# Designing a nanobody against an L,D-transpeptidase

A helical tryptophan is the landmark of this site on a gammaproteobacterial L,D-transpeptidase. Its helix also carries acidic side chains, while nearby strands and loops offer nonpolar surface and backbone groups for hydrogen bonding. All structures and outcomes below are computed predictions, not measurements, and real binding may differ.

Target sequence: MPIVEIEADWCNELSQPWILVTVATQTLSLITHGQIHQTYSISTSAFGLGCQQDSHKTPTGAHRIKRKIGHAAALGEIFEGRMPLGRCAPIVSLPVQAKQDLILTRIMWLEGLEIGINSGEGVDSYARYIYIHGTQEEGLLGQAASHGCVRMSNTAVVELFDLVNEGTFVYIGH

Starting nanobody: DVQLVESGGGLVQPGGSLRLSCAASESLSIGSILAWYRQGPGEQRELVAVIFSNGFTMYADSVKGRFTISRDNAKNMVYLLMSNLRPEDTAVYYCNRKRSGPWGQGTQVTVSS

Backbone model:
Amino acid sequence: MPIVEIEADWCNELSQPWILVTVATQTLSLITHGQIHQTYSISTSAFGLGCQQDSHKTPTGAHRIKRKIGHAAALGEIFEGRMPLGRCAPIVSLPVQAKQDLILTRIMWLEGLEIGINSGEGVDSYARYIYIHGTQEEGLLGQAASHGCVRMSNTAVVELFDLVNEGTFVYIGH
Amino acid sequence: DVQLVESGGGLVQPGGSLRLSCAASESLSIGSILAWYRQGPGEQRELVAVIFSNGFTMYADSVKGRFTISRDNAKNMVYLLMSNLRPEDTAVYYCNRKRSGPWGQGTQVTVSS
Repeated sequence: MPIVEIEADWCNELSQPWILVTVATQTLSLITHGQIHQTYSISTSAFGLGCQQDSHKTPTGAHRIKRKIGHAAALGEIFEGRMPLGRCAPIVSLPVQAKQDLILTRIMWLEGLEIGINSGEGVDSYARYIYIHGTQEEGLLGQAASHGCVRMSNTAVVELFDLVNEGTFVYIGH
Repeated sequence: DVQLVESGGGLVQPGGSLRLSCAASESLSIGSILAWYRQGPGEQRELVAVIFSNGFTMYADSVKGRFTISRDNAKNMVYLLMSNLRPEDTAVYYCNRKRSGPWGQGTQVTVSS
């Protein structure tokens, strides 16, 4: 049974590891040799799906990991401006919002591959700083609670980061 | 409706090279994702390479490092440069934009001494 039905159905034939983000289920799956290797609970944007700059929405479609940042960062370490701060945030296990929507642990910075949709002026996922990253708000995973990025638990993001490379294909679908 | 026509196939010895071409009838059809597939004797059609509108490419493991997909949007062309060909690369090669087809006639590549 195909994992992706639409114009990206060729993804089902990829032998290299790739990532499927499914917004309807708030999951991120690592796919290897056409089979789901691992599935993680995530949070995408509370504002829904969209590619427009400043919309705070999670962009859809074909992406790749352009940069991986945080190889040496501690679990829970806070990032600002893609720089580790050297200190860690407490993790909120209850399903409540923390004071800030912090970027923790690892960053996988996404680039859109579809000119005029998620790449290019006004719709560029990379220029919008769309990441897969660790979150302080682990209690909200499984709910759309971010401001555009794809958020993971801190242990899950370390695991995923170690299993994928820059250039890994990422599809963000409904 | 964009038509895609494959060409450039032929008989080549192991270790040789060929460049396949995929001609599109309209320029707008090339602005999206295009892929090369192949079907060997008695086998199912398999993905070979993908090129995205921004120029990013992906390859099947069996051809990585030997094949190069490229596009020329001005000419409405997508190419597959195949190097260091092996007998197992023998197949009919197809290009396509959509999974559902329609599929063209393809172009035969035969790698044989």

Residues are numbered sequentially along each chain, not by an antibody scheme. At the start, the binder's Ile33, Leu47, Val50 and Phe52 surround the target's Trp10. The binder's second recognition loop, CDR2, also covers the target's Leu113, Ile115 and Phe169. Each round makes swaps in the best binder so far, called the reference.

## Round 1

What happens with Ile33→Thr/Asn54→Ser, in CDR1 and CDR2?

Result: Predicted affinity is about the same, so the starting design remains the reference. Thr33 rests against the target's Trp10 as isoleucine does, and the binder's Tyr37 gains a hydrogen bond to that tryptophan. Ser54 adds hydrogen bonds to the backbone of target Leu113 but loses asparagine's contact with Ile115. Gains and losses may cancel.

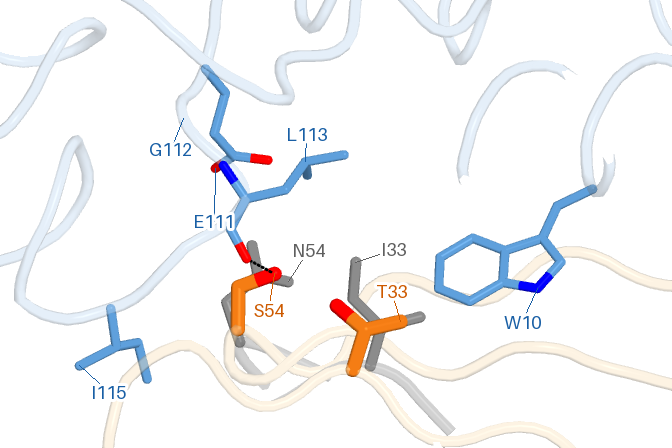
Ile33→Thr/Asn54→Ser, with old side chains in gray, new ones in orange, and target residues including Trp10, Leu113 and Ile115 in blue. These views use one predicted model apiece and draw its polar contacts as dashes; the discussion ignores those that don't recur across predictions.

## Round 2

How does Ser53→Phe/Met58→Leu, both in CDR2, fare?

Result: It underperforms badly in silico and is dropped. In the reference, Ser53 hydrogen-bonds to the target backbone at Leu113 and Ile115, while Met58 lies against the target's Leu14 and Phe169. The variant cannot be placed reliably. Phenylalanine adds bulk and removes the bonding hydroxyl, a plausible cost, though the shorter, branched leucine may contribute.

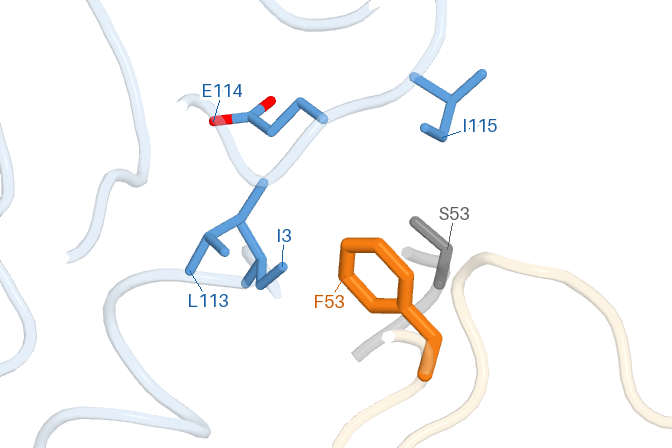
Ser53→Phe beside the target's Leu113, Glu114 and Ile115.

## Round 3

What does Phe56→Gln/Tyr59→Met do, further along CDR2?

Result: Predicted affinity decreases sharply, and the reference stands. Phe56 normally leans on the target's Arg64 and Leu113, and Tyr59 bonds through its backbone to target Gln16. No dependable arrangement emerges for the variant. Since methionine retains the same backbone groups, trading the ring at 56 for a polar amide is the likelier problem.

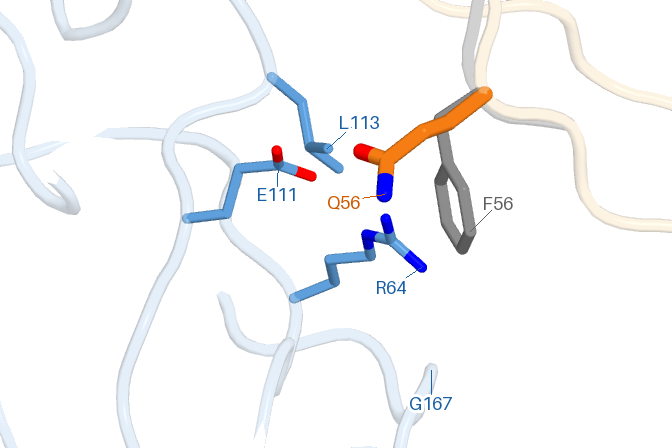
Phe56→Gln, overlaid on the reference pose, with target Arg64 and Leu113.

## Round 4

What if CDR2 takes on charges, with Ser53→Arg/Phe56→Glu?

Result: This is expected to be a much weaker binder, and neither swap is kept. Its position on the target is uncertain. Glutamate might seem a natural partner for the target's Arg64, but the phenylalanine it replaces also covers nonpolar Leu113. Arginine, meanwhile, is probably too long to reproduce serine's close hydrogen bonds.

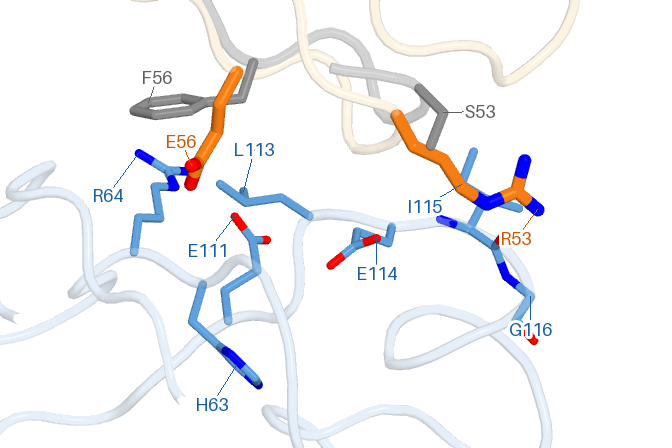
Ser53→Arg/Phe56→Glu on the reference pose, near target Arg64, Leu113 and Ile115.

## Round 5

How does the binder respond to Ser53→Ala/Arg99→Lys, in CDR2 and CDR3?

Result: The predicted effect is negative, so the reference is unchanged. Ala53 still touches the target's Ile115 but lacks serine's hydrogen bonds. Where Arg99 only grazes target Asp9, Lys99 settles against it and forms a salt bridge with Glu13. Because position 99 gains contacts, the missing hydroxyl at 53 is the more plausible cause.

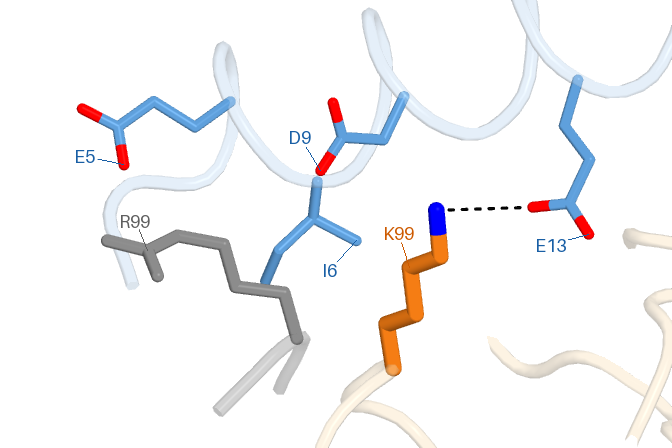
Arg99→Lys with the target's Asp9 and Glu13.

## Round 6

What follows from Ser53→Arg/Tyr59→Arg, both in CDR2?

Result: A large decrease in predicted affinity rules the pair out. In the reference these positions hydrogen-bond to the target's Leu113, Ile115 and Gln16, but the variant has no trustworthy placement to compare. Arginine at 53 may crowd the target loop, although its effect cannot be separated from the swap at 59.

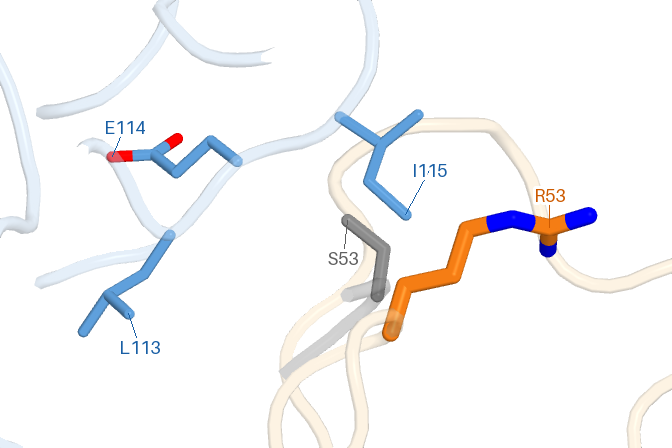
Ser53→Arg next to target Leu113, Glu114 and Ile115.

## Round 7

What about smaller CDR2 residues, with Ser53→Gly/Phe56→Ser?

Result: The variant falls far below the reference in silico and is set aside. Its contacts cannot be read with confidence. Glycine removes the hydroxyl that holds the target's loop, and serine offers little to cover the target's Arg64 and Leu113, so hydrogen bonding and packing probably both suffer.

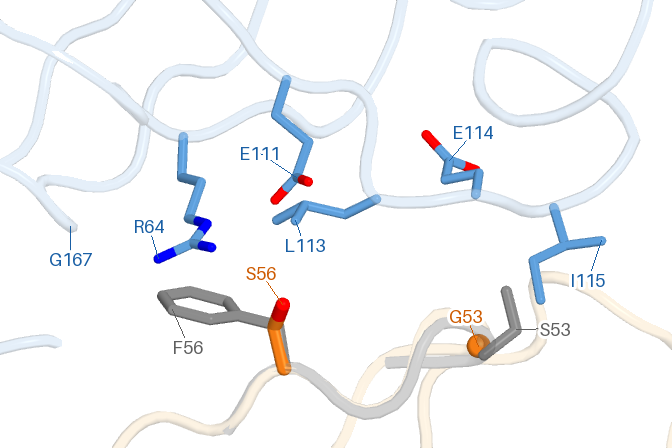
Ser53→Gly/Phe56→Ser on the reference pose, with target Arg64, Leu113 and Ile115.

## Round 8

Where does Asn54→Glu/Phe56→Tyr, again in CDR2, lead?

Result: The predicted effect is strongly negative, and the reference stays. Both original residues touch the target's Leu113, and Asn54 also meets Ile115. The variant finds no convincing orientation. Tyrosine preserves the ring, but its hydroxyl or glutamate's charge may be costly to bury beside these nonpolar side chains.

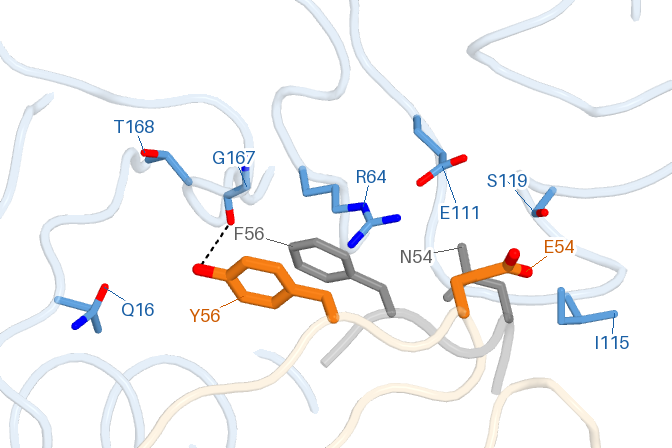
Asn54→Glu/Phe56→Tyr among the target's Arg64, Glu111 and Ile115.

## Round 9

What if one CDR2 position loses a ring and another gains one, in Phe52→Ala/Met58→Tyr?

Result: Predicted affinity drops steeply, and the pair is discarded. Phe52 spans the target's Trp10, Ala62, Leu113 and Phe169, linking helix, strands and loop. Alanine probably leaves a cavity there, while tyrosine may fit poorly where flexible Met58 meets target Leu14 and Phe169. The modelled complex is too uncertain to tell.

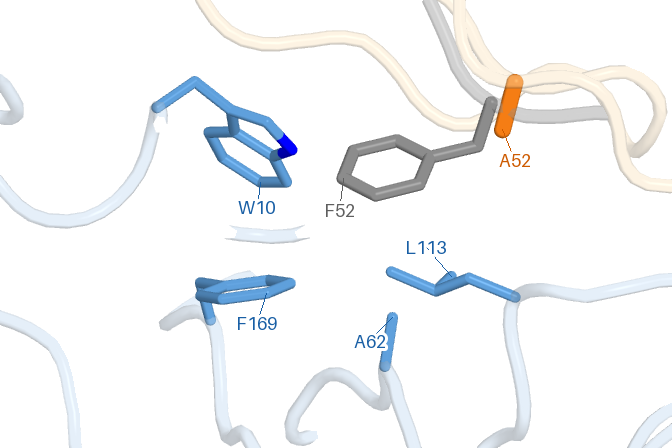
Phe52→Ala on the reference pose, amid target Trp10, Ala62, Leu113 and Phe169.

## Round 10

How does Asn54→Gly/Arg99→Pro, which alters backbone flexibility in CDR2 and CDR3, compare?

Result: It roughly ties in silico and does not replace the reference. The binder shifts on the target. Gly54 bonds through its backbone to target Tyr171, in place of asparagine's contacts with Leu113 and Ile115, and Pro99 meets the target's Ile31 and Ile36 instead of Asp9. The binder's Ser53 loses its bond to Leu113. Similar outcomes can thus conceal different interfaces.

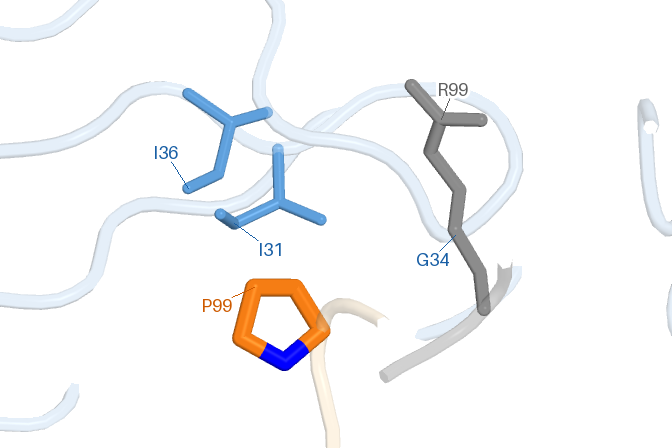
Arg99→Pro near target Ile31, Gly34 and Ile36, with the old binder laid onto the new pose.

## Round 11

What is the effect of Phe52→Tyr/Tyr59→Lys in CDR2?

Result: Much weaker binding is expected, so the reference holds. The variant's placement is unresolved. Tyrosine adds only a hydroxyl at 52, but the largely nonpolar pocket around phenylalanine may offer it no partner. Lysine at 59 could share the blame.

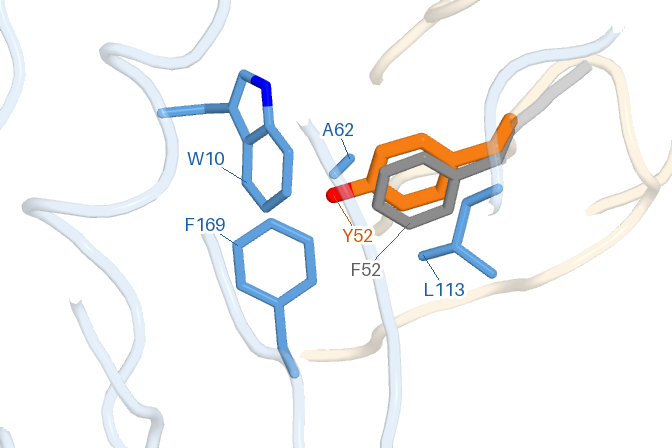
Phe52→Tyr overlaid on the reference pose, with target Trp10, Ala62, Leu113 and Phe169.

## Round 12

And what of Phe52→Tyr/Tyr59→Pro, at the same positions?

Result: This pair also underperforms heavily in silico and is rejected. Again no reliable complex appears. Proline restricts the backbone and lacks an amide hydrogen, which could disturb the bond from position 59 to target Gln16. Tyr52 is common to both variants, making it suspect without isolating it.

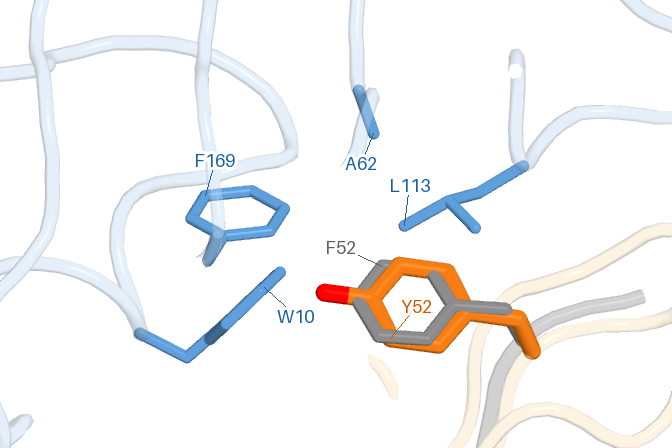
Phe52→Tyr among target Trp10, Ala62, Leu113 and Phe169, shown on the reference pose.

## Round 13

What happens with Ser29→Ala/Ile33→Thr, both in CDR1?

Result: Predicted affinity increases, and this design becomes the reference. Ala29 brushes the target's Ile115, whereas serine makes no lasting contact, and Thr33 stays against target Trp10. The binder's Tyr37 gains a hydrogen bond to Trp10 and its Asn54 gains one to the backbone of Gly112, while Phe52 loses touch with target Ala62.

The Tyr37 bond also accompanies Thr33 in round 1, suggesting that the smaller residue lets it form. That round is neutral overall, however, so neither swap can claim the gain alone.

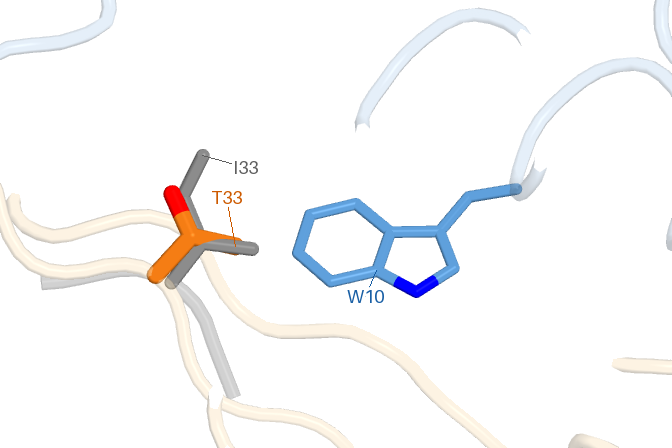
Ile33→Thr beside the target's Trp10.

## Round 14

How does Val50→Ile/Lys98→Arg, in CDR2 and CDR3, fare on this new background?

Result: It outperforms the reference in silico and takes its place, carrying Ala29 and Thr33 along. Ile50 keeps valine's contact with target Trp10, and its extra carbon may fill the space more snugly. Arg98 lightly touches the target's Ile6 and Asp9, where lysine has no consistent contact.

Elsewhere, binder Gly31 forms a backbone-to-backbone hydrogen bond with target Ile115, and Phe52 and Met58 pick up contacts with target Ala62 and Phe169, respectively. The binder's Tyr37 bond disappears, as does its Leu47 packing against Trp10 and Leu14. The benefit may come from this wider resettling, driven by either swap or both.

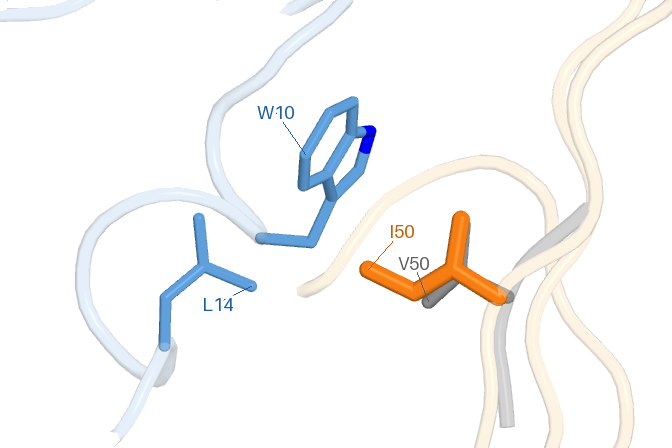
Val50→Ile with the target's Trp10 and Leu14.

## Round 15

What does Ile50→Leu/Asn54→Leu do in CDR2?

Result: The predicted effect is large and negative, so Ile50 and Asn54 stay. Leu50 reaches the target's Leu14 as well as Trp10. Leu54 still lies against target Leu113 and Ile115, but the backbone bond with Leu113 is gone. In CDR3, Arg99 and Ser100 lose their hydrogen bonds to target Asp9. Added nonpolar contact apparently fails to repay these polar losses.

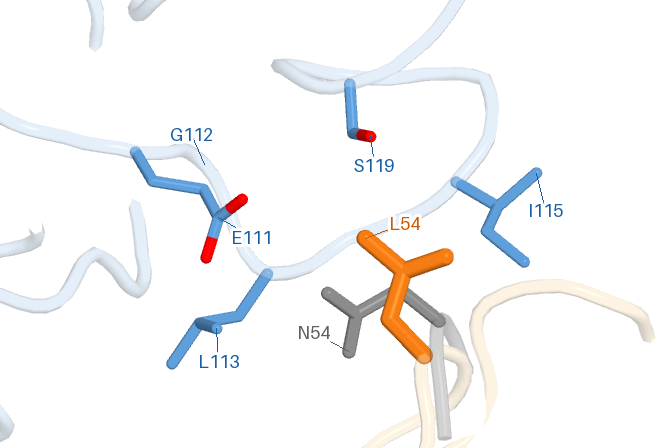
Asn54→Leu near target Gly112, Leu113 and Ile115.

## Round 16

What comes of Phe52→Ile/Arg99→Asp, in CDR2 and CDR3?

Result: The variant is expected to be a far weaker binder and is not adopted. It lacks a credible docking position. In the current reference, Arg99 lies along the target's Asp9 and Glu13, with a backbone hydrogen bond to the first and a salt bridge to the second. Aspartate would probably repel both, and isoleucine is unlikely to span the pocket that Phe52 fills.

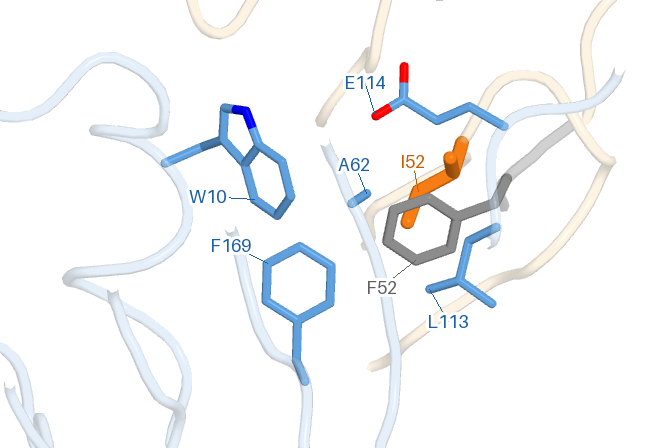
Phe52→Ile on the reference pose, with target Trp10, Ala62, Leu113 and Phe169.

## Round 17

How does Asn54→Thr/Phe56→Leu, both in CDR2, compare?

Result: Predicted affinity decreases greatly, leaving the reference in place. Thr54 still touches the target's Leu113 and Ile115, but bonds to the Leu113 backbone through its side chain instead of its main chain. Leu56 keeps phenylalanine's partners, target Arg64 and Leu113, while binder Tyr59 loses its bond to Gln16. These modest changes do not fully explain so large a drop.

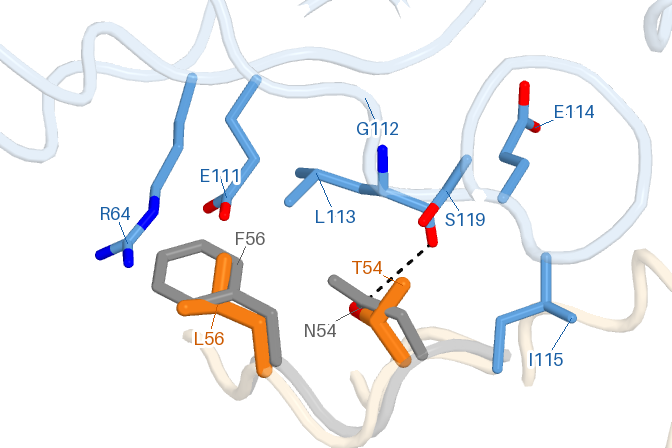
Asn54→Thr/Phe56→Leu beside target Arg64, Leu113 and Ile115.

## What this target wants

The best design is that of round 14, carrying Ser29→Ala/Ile33→Thr/Val50→Ile/Lys98→Arg. It far outperforms the starting nanobody in silico, and its interface is predicted with confidence.

Final sequence: DVQLVESGGGLVQPGGSLRLSCAASESLAIGSTLAWYRQGPGEQRELVAIIFSNGFTMYADSVKGRFTISRDNAKNMVYLLMSNLRPEDTAVYYCNRRRSGPWGQGTQVTVSS

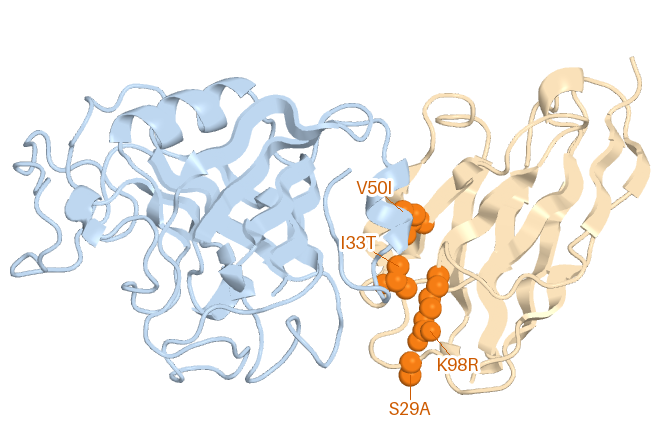
The whole final complex, with the target in pale blue, the binder in pale orange, and side chains that differ from the start as orange spheres.

The predictions favor a binder built around CDR2. They prefer phenylalanine at 52, between the target's Trp10, Ala62, Leu113 and Phe169, and again at 56, against Arg64 and Leu113. Along the target's Leu113 to Ile115 loop, they favor hydrogen bonds from a small Ser53 and from the backbones of Gly31 and Asn54. Serine or glycine at 54 appears tolerable on the starting background. Flexible, nonpolar Met58 covers target Leu14 and Phe169, while the binder's Tyr59 and Asp61 hold Gln16.

At the target's helix, the favored design sets branched Thr33 and Ile50 against Trp10, and meets acidic Asp9 and Glu13 with positive Arg99, supported by Ser100 and Leu47.

Because every swap comes in a pair, preferences at single positions remain inferences. With that caution, the predictions argue against replacing either phenylalanine, even with tyrosine, removing the hydroxyl at 53, putting glutamate, leucine or threonine at 54, or placing an acid at 99. Every variant that alters Met58 or Tyr59 also fares badly. What they favor is modest change around an intact aromatic and hydrogen-bonded core.